# Nanobody substitutions against a bacterial thioredoxin domain

The target is a bacterial thioredoxin domain-containing protein.

Target sequence: MQPIPVLAEAPRVGHLAPDFVLTTLDGREVRLSDYRGHVVFLNFWATWCGPCKVEMPAMERLYREYRRQGFAILAVSTDEEGAAVTRPFRDSLGLSFTIAHDPEMIAGRLYGVRTLPVTFLVNRDGVITHRIFGARDWGDAEARDGIQKLLRIR

Starting nanobody, numbered sequentially along the chain: QVQLVESGGGSVQAGGSLRLSCAASGYTLSTHRVAWFRQAPGKGDERVAVIRLAEGYTNYADSVKGRFTISQDNAKNTVYLQMNSLKPEDTALYYCASIILSSSRSVEYNWGQGTQVTVSS

The predicted pose of the binder on its target:
């Protein structure tokens, strides 16, 4: 079977989120498929991305509020420097959600990432339900209601 | 409207050199991040080099360190990838991307179409 060009299509809402393996800031491997049963907030970002930084305090509050209900944030850094830049960034903002590294843009290209930040909401069955471009206030009522609806589905 | 155009690809023998160009129009590169990527048959994309023009920072994939050099000519609004000591494994479609601030809420990669590099043994 001849390989198909990697840029054929980005994943679509209503389809299974493509799996990947990345290394987290604490040195562990994570697979997206390990999150089955959780609602996953899959966020692509970089430390040099100003709008990415702007939305993260609200993401942290959202994570702290819902993490015990099966809500996970997987924040995939596209920084080529990896942990050298993401660790001080995490520390400065007091972030507690999972940060994983994609310094070669393997996951980023797989997900067709052309803008930052971009967020994919992935339901408990691993299906992409939403793709959100750009920073937003994740603490507002609409965002919170959307997350709660996904969490209610078992 | 912003545009990136790659040039300089071609065929060379192993051990040879090529210089790729990534020329921007519609905006000025001097405060942007520019990266070179490559896609080889049967492999996924690889980010081979990055330059952050404001800081002068460069970074390279391990597979090309010491052989490839990314640089800029601000007067020509162009970023270069100098590729030395080329190997058959370097055969790929090479393309560049730059970062454009698209709104207060996002940044955007602008991609070129790519230029083919073929290295024969």

Every structure and binding outcome here comes from computational prediction, and none is measured.

## 1. Y109S

The starting nanobody is the first reference. Its CDR3 residue Y109, replaced in this design by serine, lies against target R114 and L116 and forms a backbone hydrogen bond with R114. Here Y109S lowers predicted binding.

The model finds no reliable placement for the variant. Serine could still form the backbone bond, so the likely cost is the loss of the ring and the surface it buries.

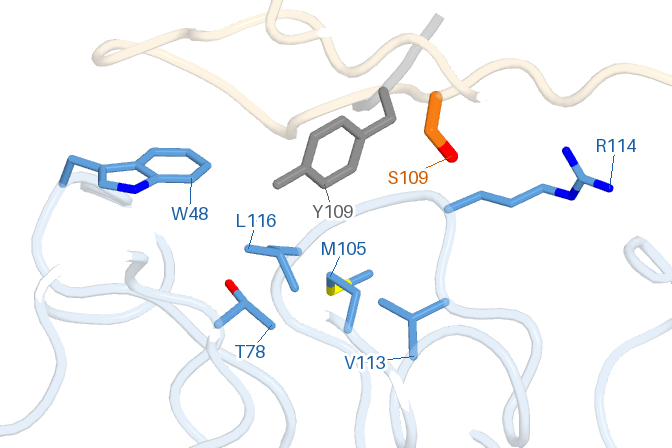
Y109S is shown near target W48, M105, R114 and L116, with the old side chain gray, the new one orange and target residues blue. Dashes in these pictures mark polar contacts in a single prediction; the text counts only contacts that most of the models share.

## 2. V107F+Y109W

This design enlarges both Y109 and V107, a CDR3 residue that contacts target W48, C49 and L116 and pairs its backbone with that of L116. V107F+Y109W is worth a look, because it impairs modelled binding to the target.

No dependable complex emerges. Both side chains remain hydrophobic, which suggests a problem of size or shape, although either substitution could be responsible.

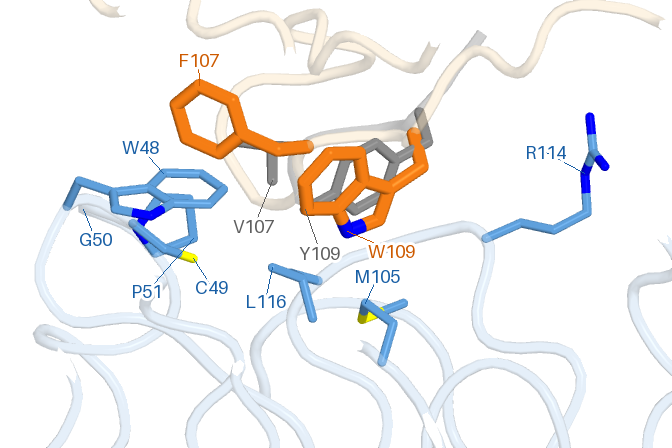
V107F+Y109W is shown with target W48, C49, P51, R114 and L116.

## 3. R52Y

In CDR2, R52 forms a salt bridge with target E81. As for R52Y, the binder is predicted to end up binding worse.

Its position on the target becomes uncertain. Tyrosine can donate a hydrogen bond but carries no positive charge, so it is probably a poorer partner for the glutamate.

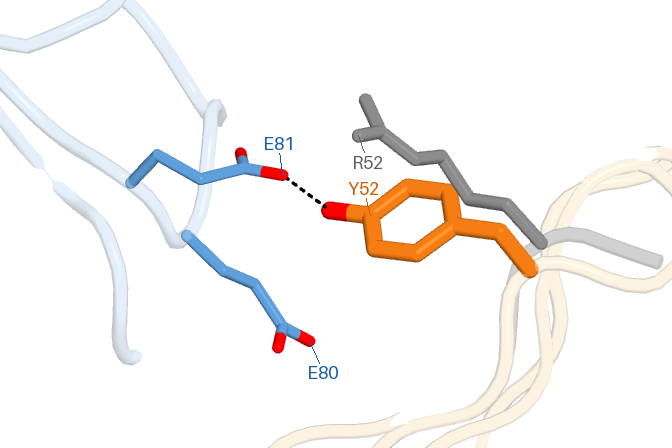
R52Y is shown beside target E80 and E81.

## 4. R33K+S103L

R33 in CDR1 rests on target W48 and forms a salt bridge with target E80, while S103 in CDR3 only grazes target P51. The R33K+S103L variant is dropped, with weaker predicted binding.

The model does not settle on a bound arrangement. Lysine keeps the charge but lacks the flat guanidinium group that suits a tryptophan neighbour. That may matter, though this design cannot separate it from the added bulk of leucine.

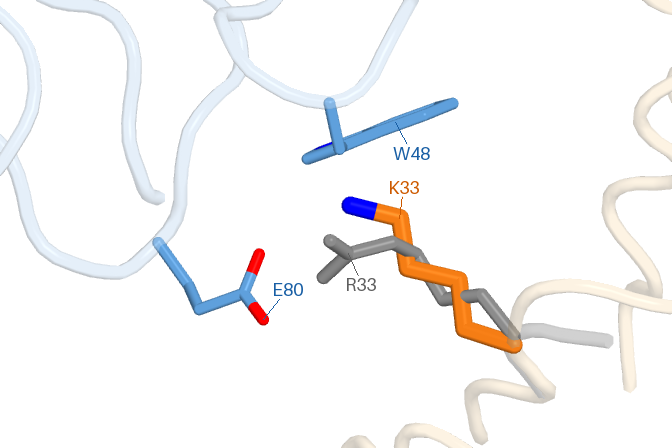
R33K is shown near target W48 and E80, with the variant laid onto the earlier design's pose.

## 5. Y109E

Glutamate replaces the binder's Y109, whose ring contacts target R114 and L116. Here Y109E lowers computed binding, and the starting nanobody remains the reference.

No trustworthy pose results. Glutamate could in principle pair with target R114, but it fares poorly, as serine does. Together these results suggest that the position needs a ring or similar nonpolar bulk more than a complementary charge.

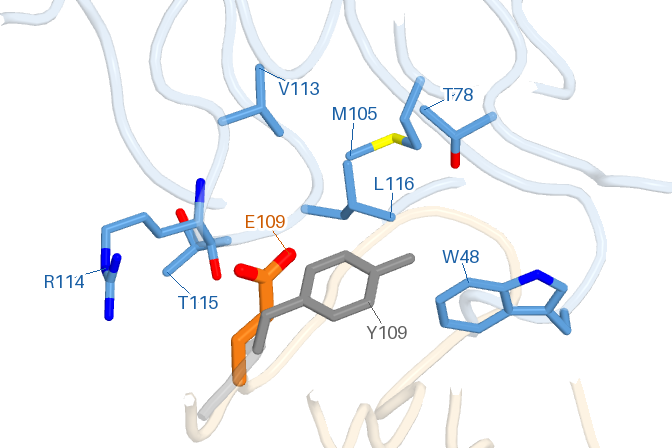
Y109E is overlaid on the earlier design's pose, near target W48, M105, R114 and L116.

## 6. R105K+S106V

In CDR3, R105 hydrogen-bonds to the backbone of target A135 through both its main chain and its side chain. Its neighbour S106 only brushes target P51, L116, P117 and G134. R105K+S106V is worth a look, because it greatly improves predicted binding. This design becomes the reference.

K105 keeps the main-chain bond to target A135, and V106 now sits against target T115. Elsewhere, binder H32 gains contact with target W48, binder R47 with target M105, and binder A61 with target E104, while binder V107 loses its packing against target L116. Valine adds nonpolar surface and favors an extended backbone, which may help seat the loop. The gain nevertheless belongs to the pair, since neither substitution is tested alone.

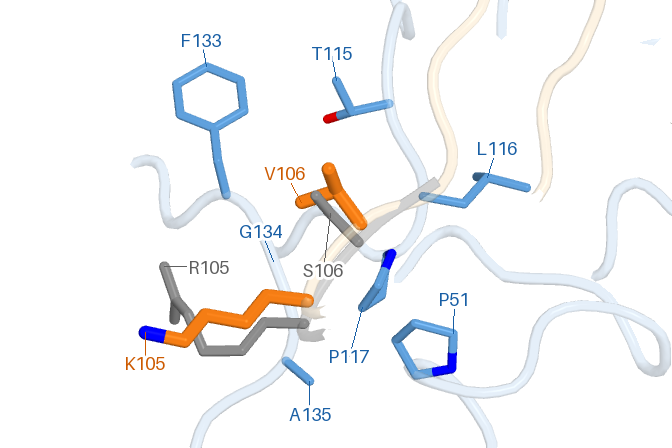
R105K+S106V is shown with target P51, T115, L116, G134 and A135.

## 7. R33K

Lysine is now the only substitution, replacing the R33 that touches target W48 and pairs with target E80. As for R33K, the binder ends up with far worse predicted binding.

The complex is no longer well defined. Positive charge alone appears insufficient here. Arginine's reach and planar head probably let it serve the tryptophan and the glutamate at once.

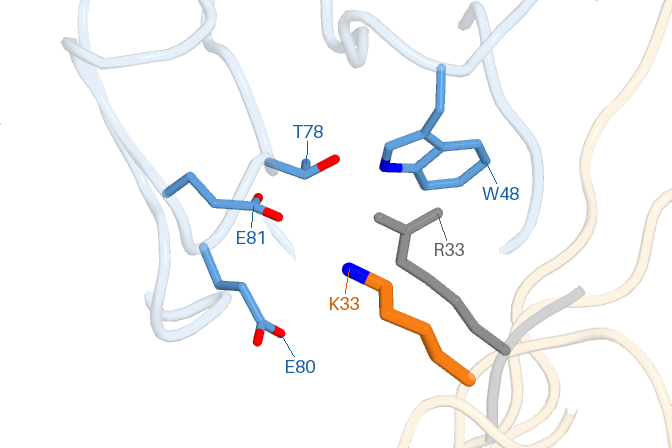
R33K is shown with target W48, T78, E80 and E81.

## 8. Y57K+Y109F

Y57 in CDR2 lies against target E81. Binder Y109 contacts target M105, R114 and L116 in the reference and has its backbone bond to R114. The Y57K+Y109F variant is kept, with better predicted binding, and becomes the reference.

F109 preserves those interactions, so the tyrosine hydroxyl seems dispensable, and binder W111 gains contact with target R114. K57 hardly reaches target E81, though its charge may suit that acidic neighbourhood. The benefit could come from this charge, from removing a hydroxyl in a largely nonpolar site, or from both.

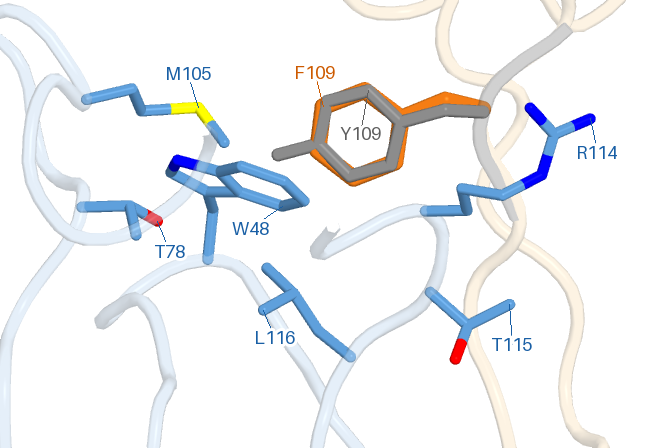
Y109F is shown among target W48, T78, M105, R114 and L116.

## 9. V50Y+I99E

V50 in CDR2 contacts target E80, and I99 in CDR3 contacts target W48. Here V50Y+I99E sharply lowers predicted binding.

The model yields no convincing complex. Tyrosine may be too large for the space valine fills, while glutamate puts a charge where a hydrocarbon side chain meets tryptophan. Either could account for the loss.

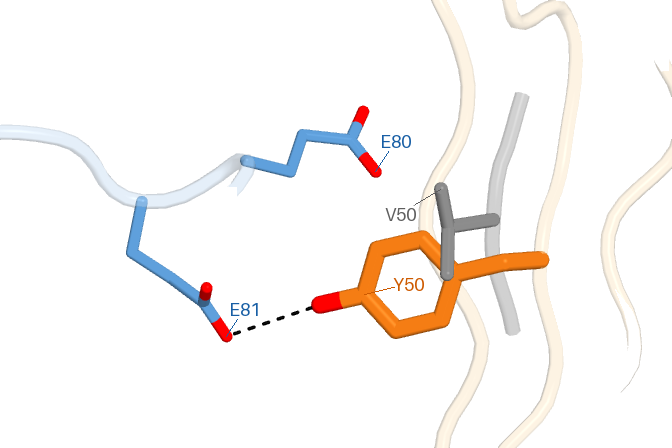
V50Y is shown beside target E80 and E81.

## 10. R33G+E108S

This design removes the R33 side chain, which engages target W48 and E80, and shortens E108, a CDR3 residue lying against target T115. R33G+E108S merits a look, because it severely impairs modelled binding.

The binder cannot be placed reliably. Glycine supplies neither packing nor a salt bridge, consistent with the sensitivity seen for R33K. The share due to E108S is unknown.

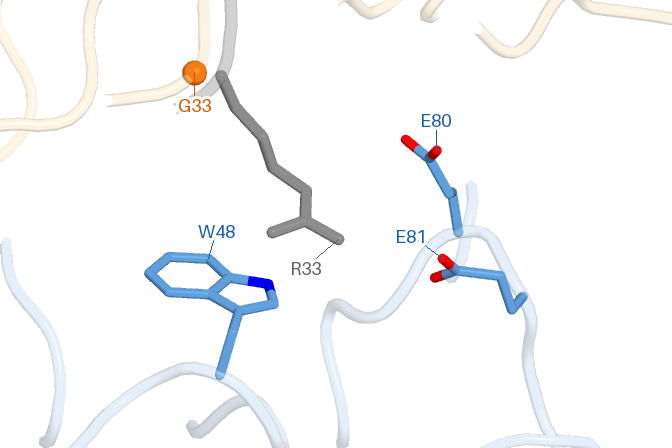
R33G is shown with target W48, E80 and E81.

## 11. L101I+F109Y

L101 in CDR3 touches target W48. Binder F109, which reverts to tyrosine, sits against target M105, R114 and L116. As for L101I+F109Y, the binder is expected to end up binding far worse.

I101 makes no lasting target contact. Y109 keeps its interactions with target R114 and L116 and adds a hydrogen bond to target T78, but loses contact with target M105. Binder V107 gains contact with target W48. The new hydrogen bond may not repay the cost of taking a hydroxyl out of water, or isoleucine's branching may disturb the loop. The contacts alone do not explain so large a drop.

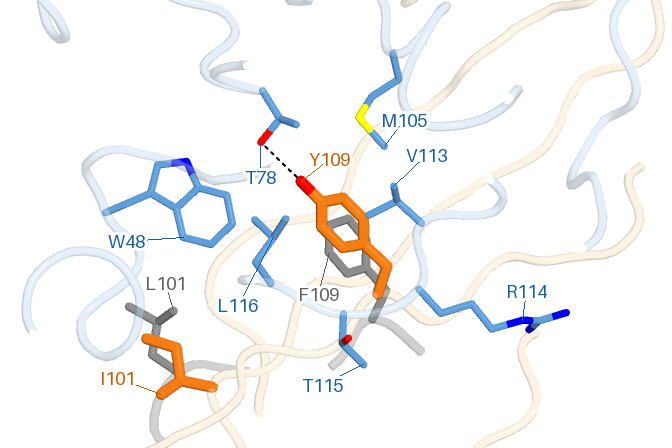
L101I+F109Y is shown with target W48, T78, M105, R114 and L116.

## 12. L101E

Binder L101, which contacts target W48 in the reference, changes alone to glutamate. The L101E variant is kept, as it is predicted to bind better, and is the new reference.

E101 has no persistent contact with the target, so the contacts do not explain the gain. A charged side chain may simply suit a position that can face solvent. The leucine's contact appears expendable, which suggests that its loss is not enough to explain design 11.

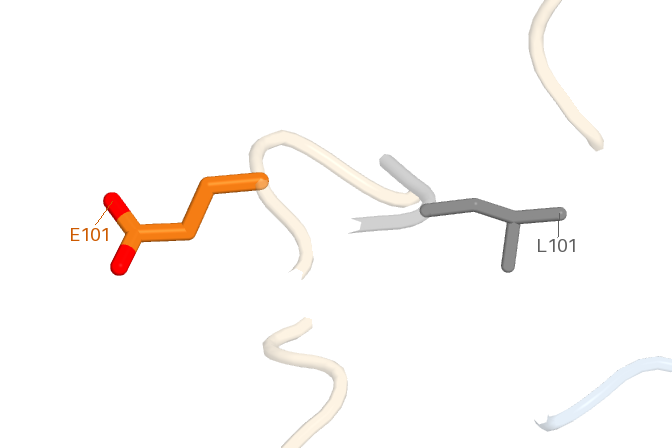
L101E is shown with the old binder laid onto the new pose and no target residue close enough to draw.

## 13. V106T+V107I

Binder V106 rests against target T115 and G134. Binder V107 contacts target C49 and P51 and pairs with the backbone of target L116. Here V106T+V107I keeps predicted binding about steady, and the reference is unchanged.

T106 only skims target P51, L116 and G134, whereas I107 retains the valine's interactions and also reaches target W48. Binder K105 gains packing against target A135. In the framework, D45 loses its salt bridge and Y95 its hydrogen bond to target R109, and W111 loses contact with target R114. Gains and losses may roughly cancel, with the retained β-branching helping to preserve the loop's shape.

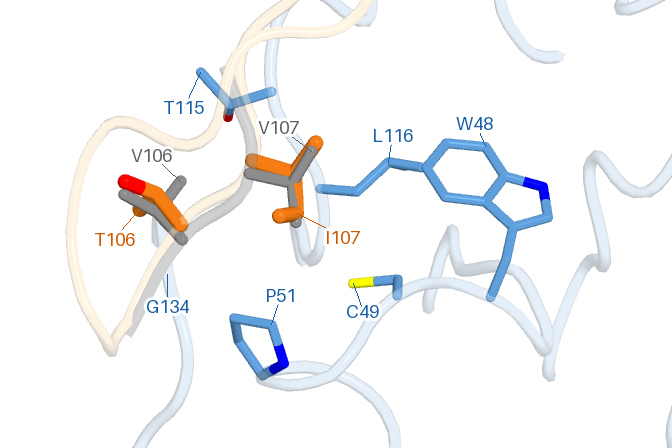
V106T+V107I is shown with target W48, C49, P51, T115, L116 and G134.

## 14. R33N+K105R

Binder R33 lies against target W48 and E80, forming a salt bridge with the latter, and binder K105 has a backbone bond to target A135. R33N+K105R is worth a look, because it greatly impairs predicted binding.

No credible bound arrangement is found. Asparagine is short and neutral, so it cannot reproduce the salt bridge. It is the likelier cause, since the starting nanobody docks in the model with R105, but the effects are not separated.

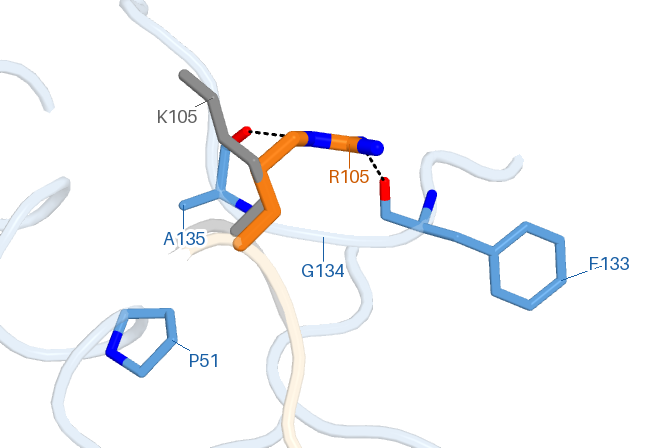
K105R is shown near target P51, F133, G134 and A135.

## 15. R33W

Tryptophan replaces binder R33 at its contact with target W48 and E80. As for R33W, the binder ends up binding far worse in the model.

The pose is again unresolved. Tryptophan offers a flat surface without charge, and lysine offers charge without a flat surface. Since each does poorly as a single substitution, the site appears to need arginine's combination of the two.

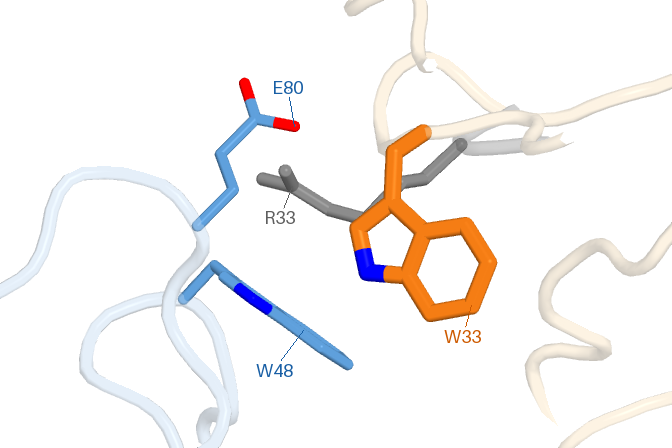
R33W is shown beside target W48 and E80.

## 16. S103D+V107S

Binder S103 lies at the fringe of target P51, while binder V107 fits against target C49 and P51. The S103D+V107S variant is dropped, with much weaker predicted binding.

S107 keeps the backbone bond to target L116 but loses the side-chain packing. D103 has no stable target contact, and binder V106 loses contact with target T115. Backbone pairing seems insufficient without a nonpolar side chain at position 107, although the added aspartate may also contribute.

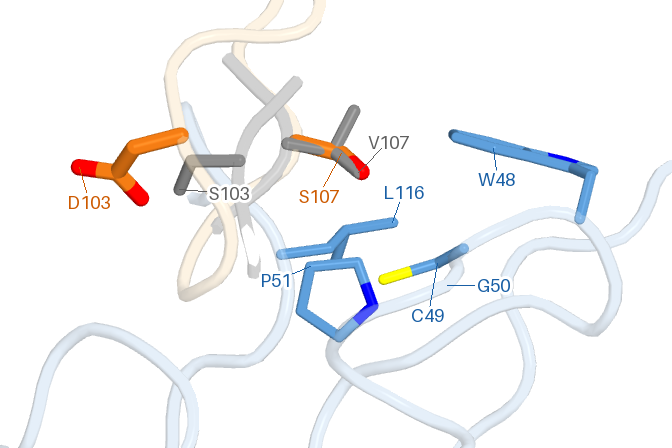
S103D+V107S is shown with target W48, C49, G50, P51 and L116.

## 17. S103W+S104G

The CDR3 residues S103 and S104 make only glancing contact with target P51. Here S103W+S104G strongly lowers expected binding.

The model gives no reliable complex, and the slight original contacts do not explain why. Tryptophan's bulk or glycine's flexibility may disturb the loop just ahead of the stretch that pairs with the target backbone.

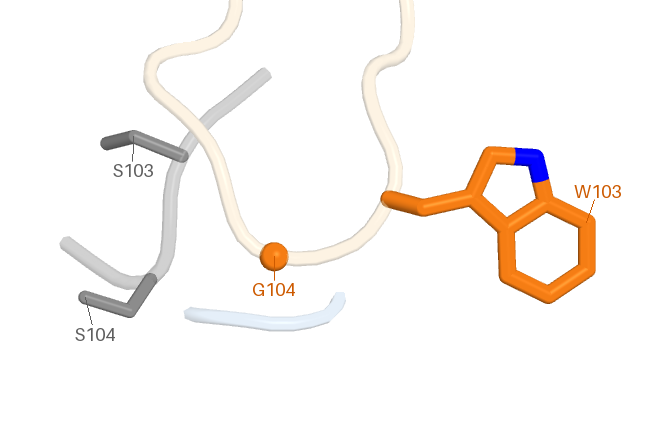
S103W+S104G is laid onto the earlier design's pose, with no target residue close enough to draw.

## 18. V50A

Alanine shortens V50, the CDR2 residue that sits against target E80. V50A is worth a look, because it greatly impairs computed binding. The reference is unchanged.

A50 still touches target E80. Binder R47 gains a salt bridge to that glutamate and binder V107 gains packing against target L116, while binder W111 loses contact with target R114. These shifts do not readily explain the large loss. Valine may fill space that supports neighbouring side chains.

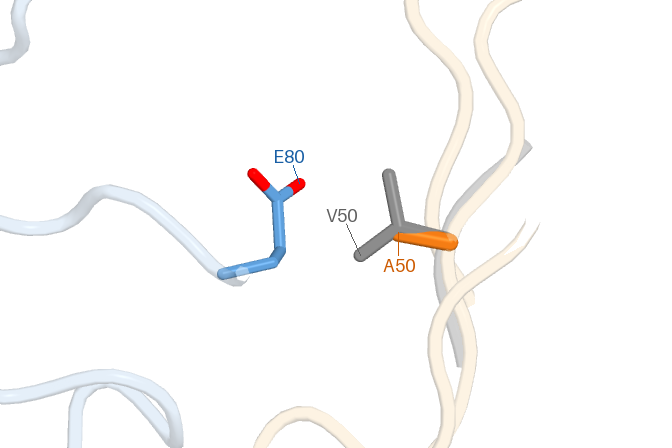
V50A is shown beside target E80.

## The best design and what the predictions favor

Design 12 is the best overall. It carries Y57K+L101E+R105K+S106V+Y109F and is predicted to bind far better than the starting nanobody, with a confidently modelled interface.

Final sequence: QVQLVESGGGSVQAGGSLRLSCAASGYTLSTHRVAWFRQAPGKGDERVAVIRLAEGKTNYADSVKGRFTISQDNAKNTVYLQMNSLKPEDTALYYCASIIESSSKVVEFNWGQGTQVTVSS

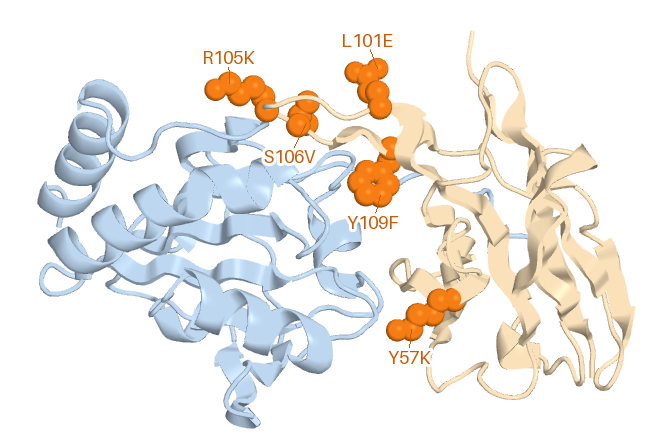
The whole final complex is shown with the target pale blue, the binder pale orange and the side chains that differ from the start as orange spheres.

In CDR3, the predictions favor backbone hydrogen bonds from binder positions 105, 107 and 109 to target A135, L116 and R114, respectively, supported by nonpolar side chains. Lysine at 105 with valine at 106 brings the largest predicted gain. Position 107 appears to suit a compact, branched hydrophobic residue against target C49 and P51. Position 109 suits an aromatic ring, with phenylalanine favored in combination with K57. At 101, glutamate is preferred to leucine despite having no steady contact.

Around target W48, E80 and E81, the predictions favor arginine at binder positions 33 and 52 and valine at 50. The framework also contributes, with F37, D45, Y95 and W111 surrounding target R109, and R47 engaging target T78 and P103 to M105. No substitution tests those framework positions.

The predictions argue against replacing binder R33, even with lysine, exchanging R52 for tyrosine, shrinking V50, or putting a small polar or acidic residue at 109. On the weaker evidence of paired substitutions, they also discourage bulky residues at binder positions 50, 103 and 107, serine at 107 and glutamate at 99.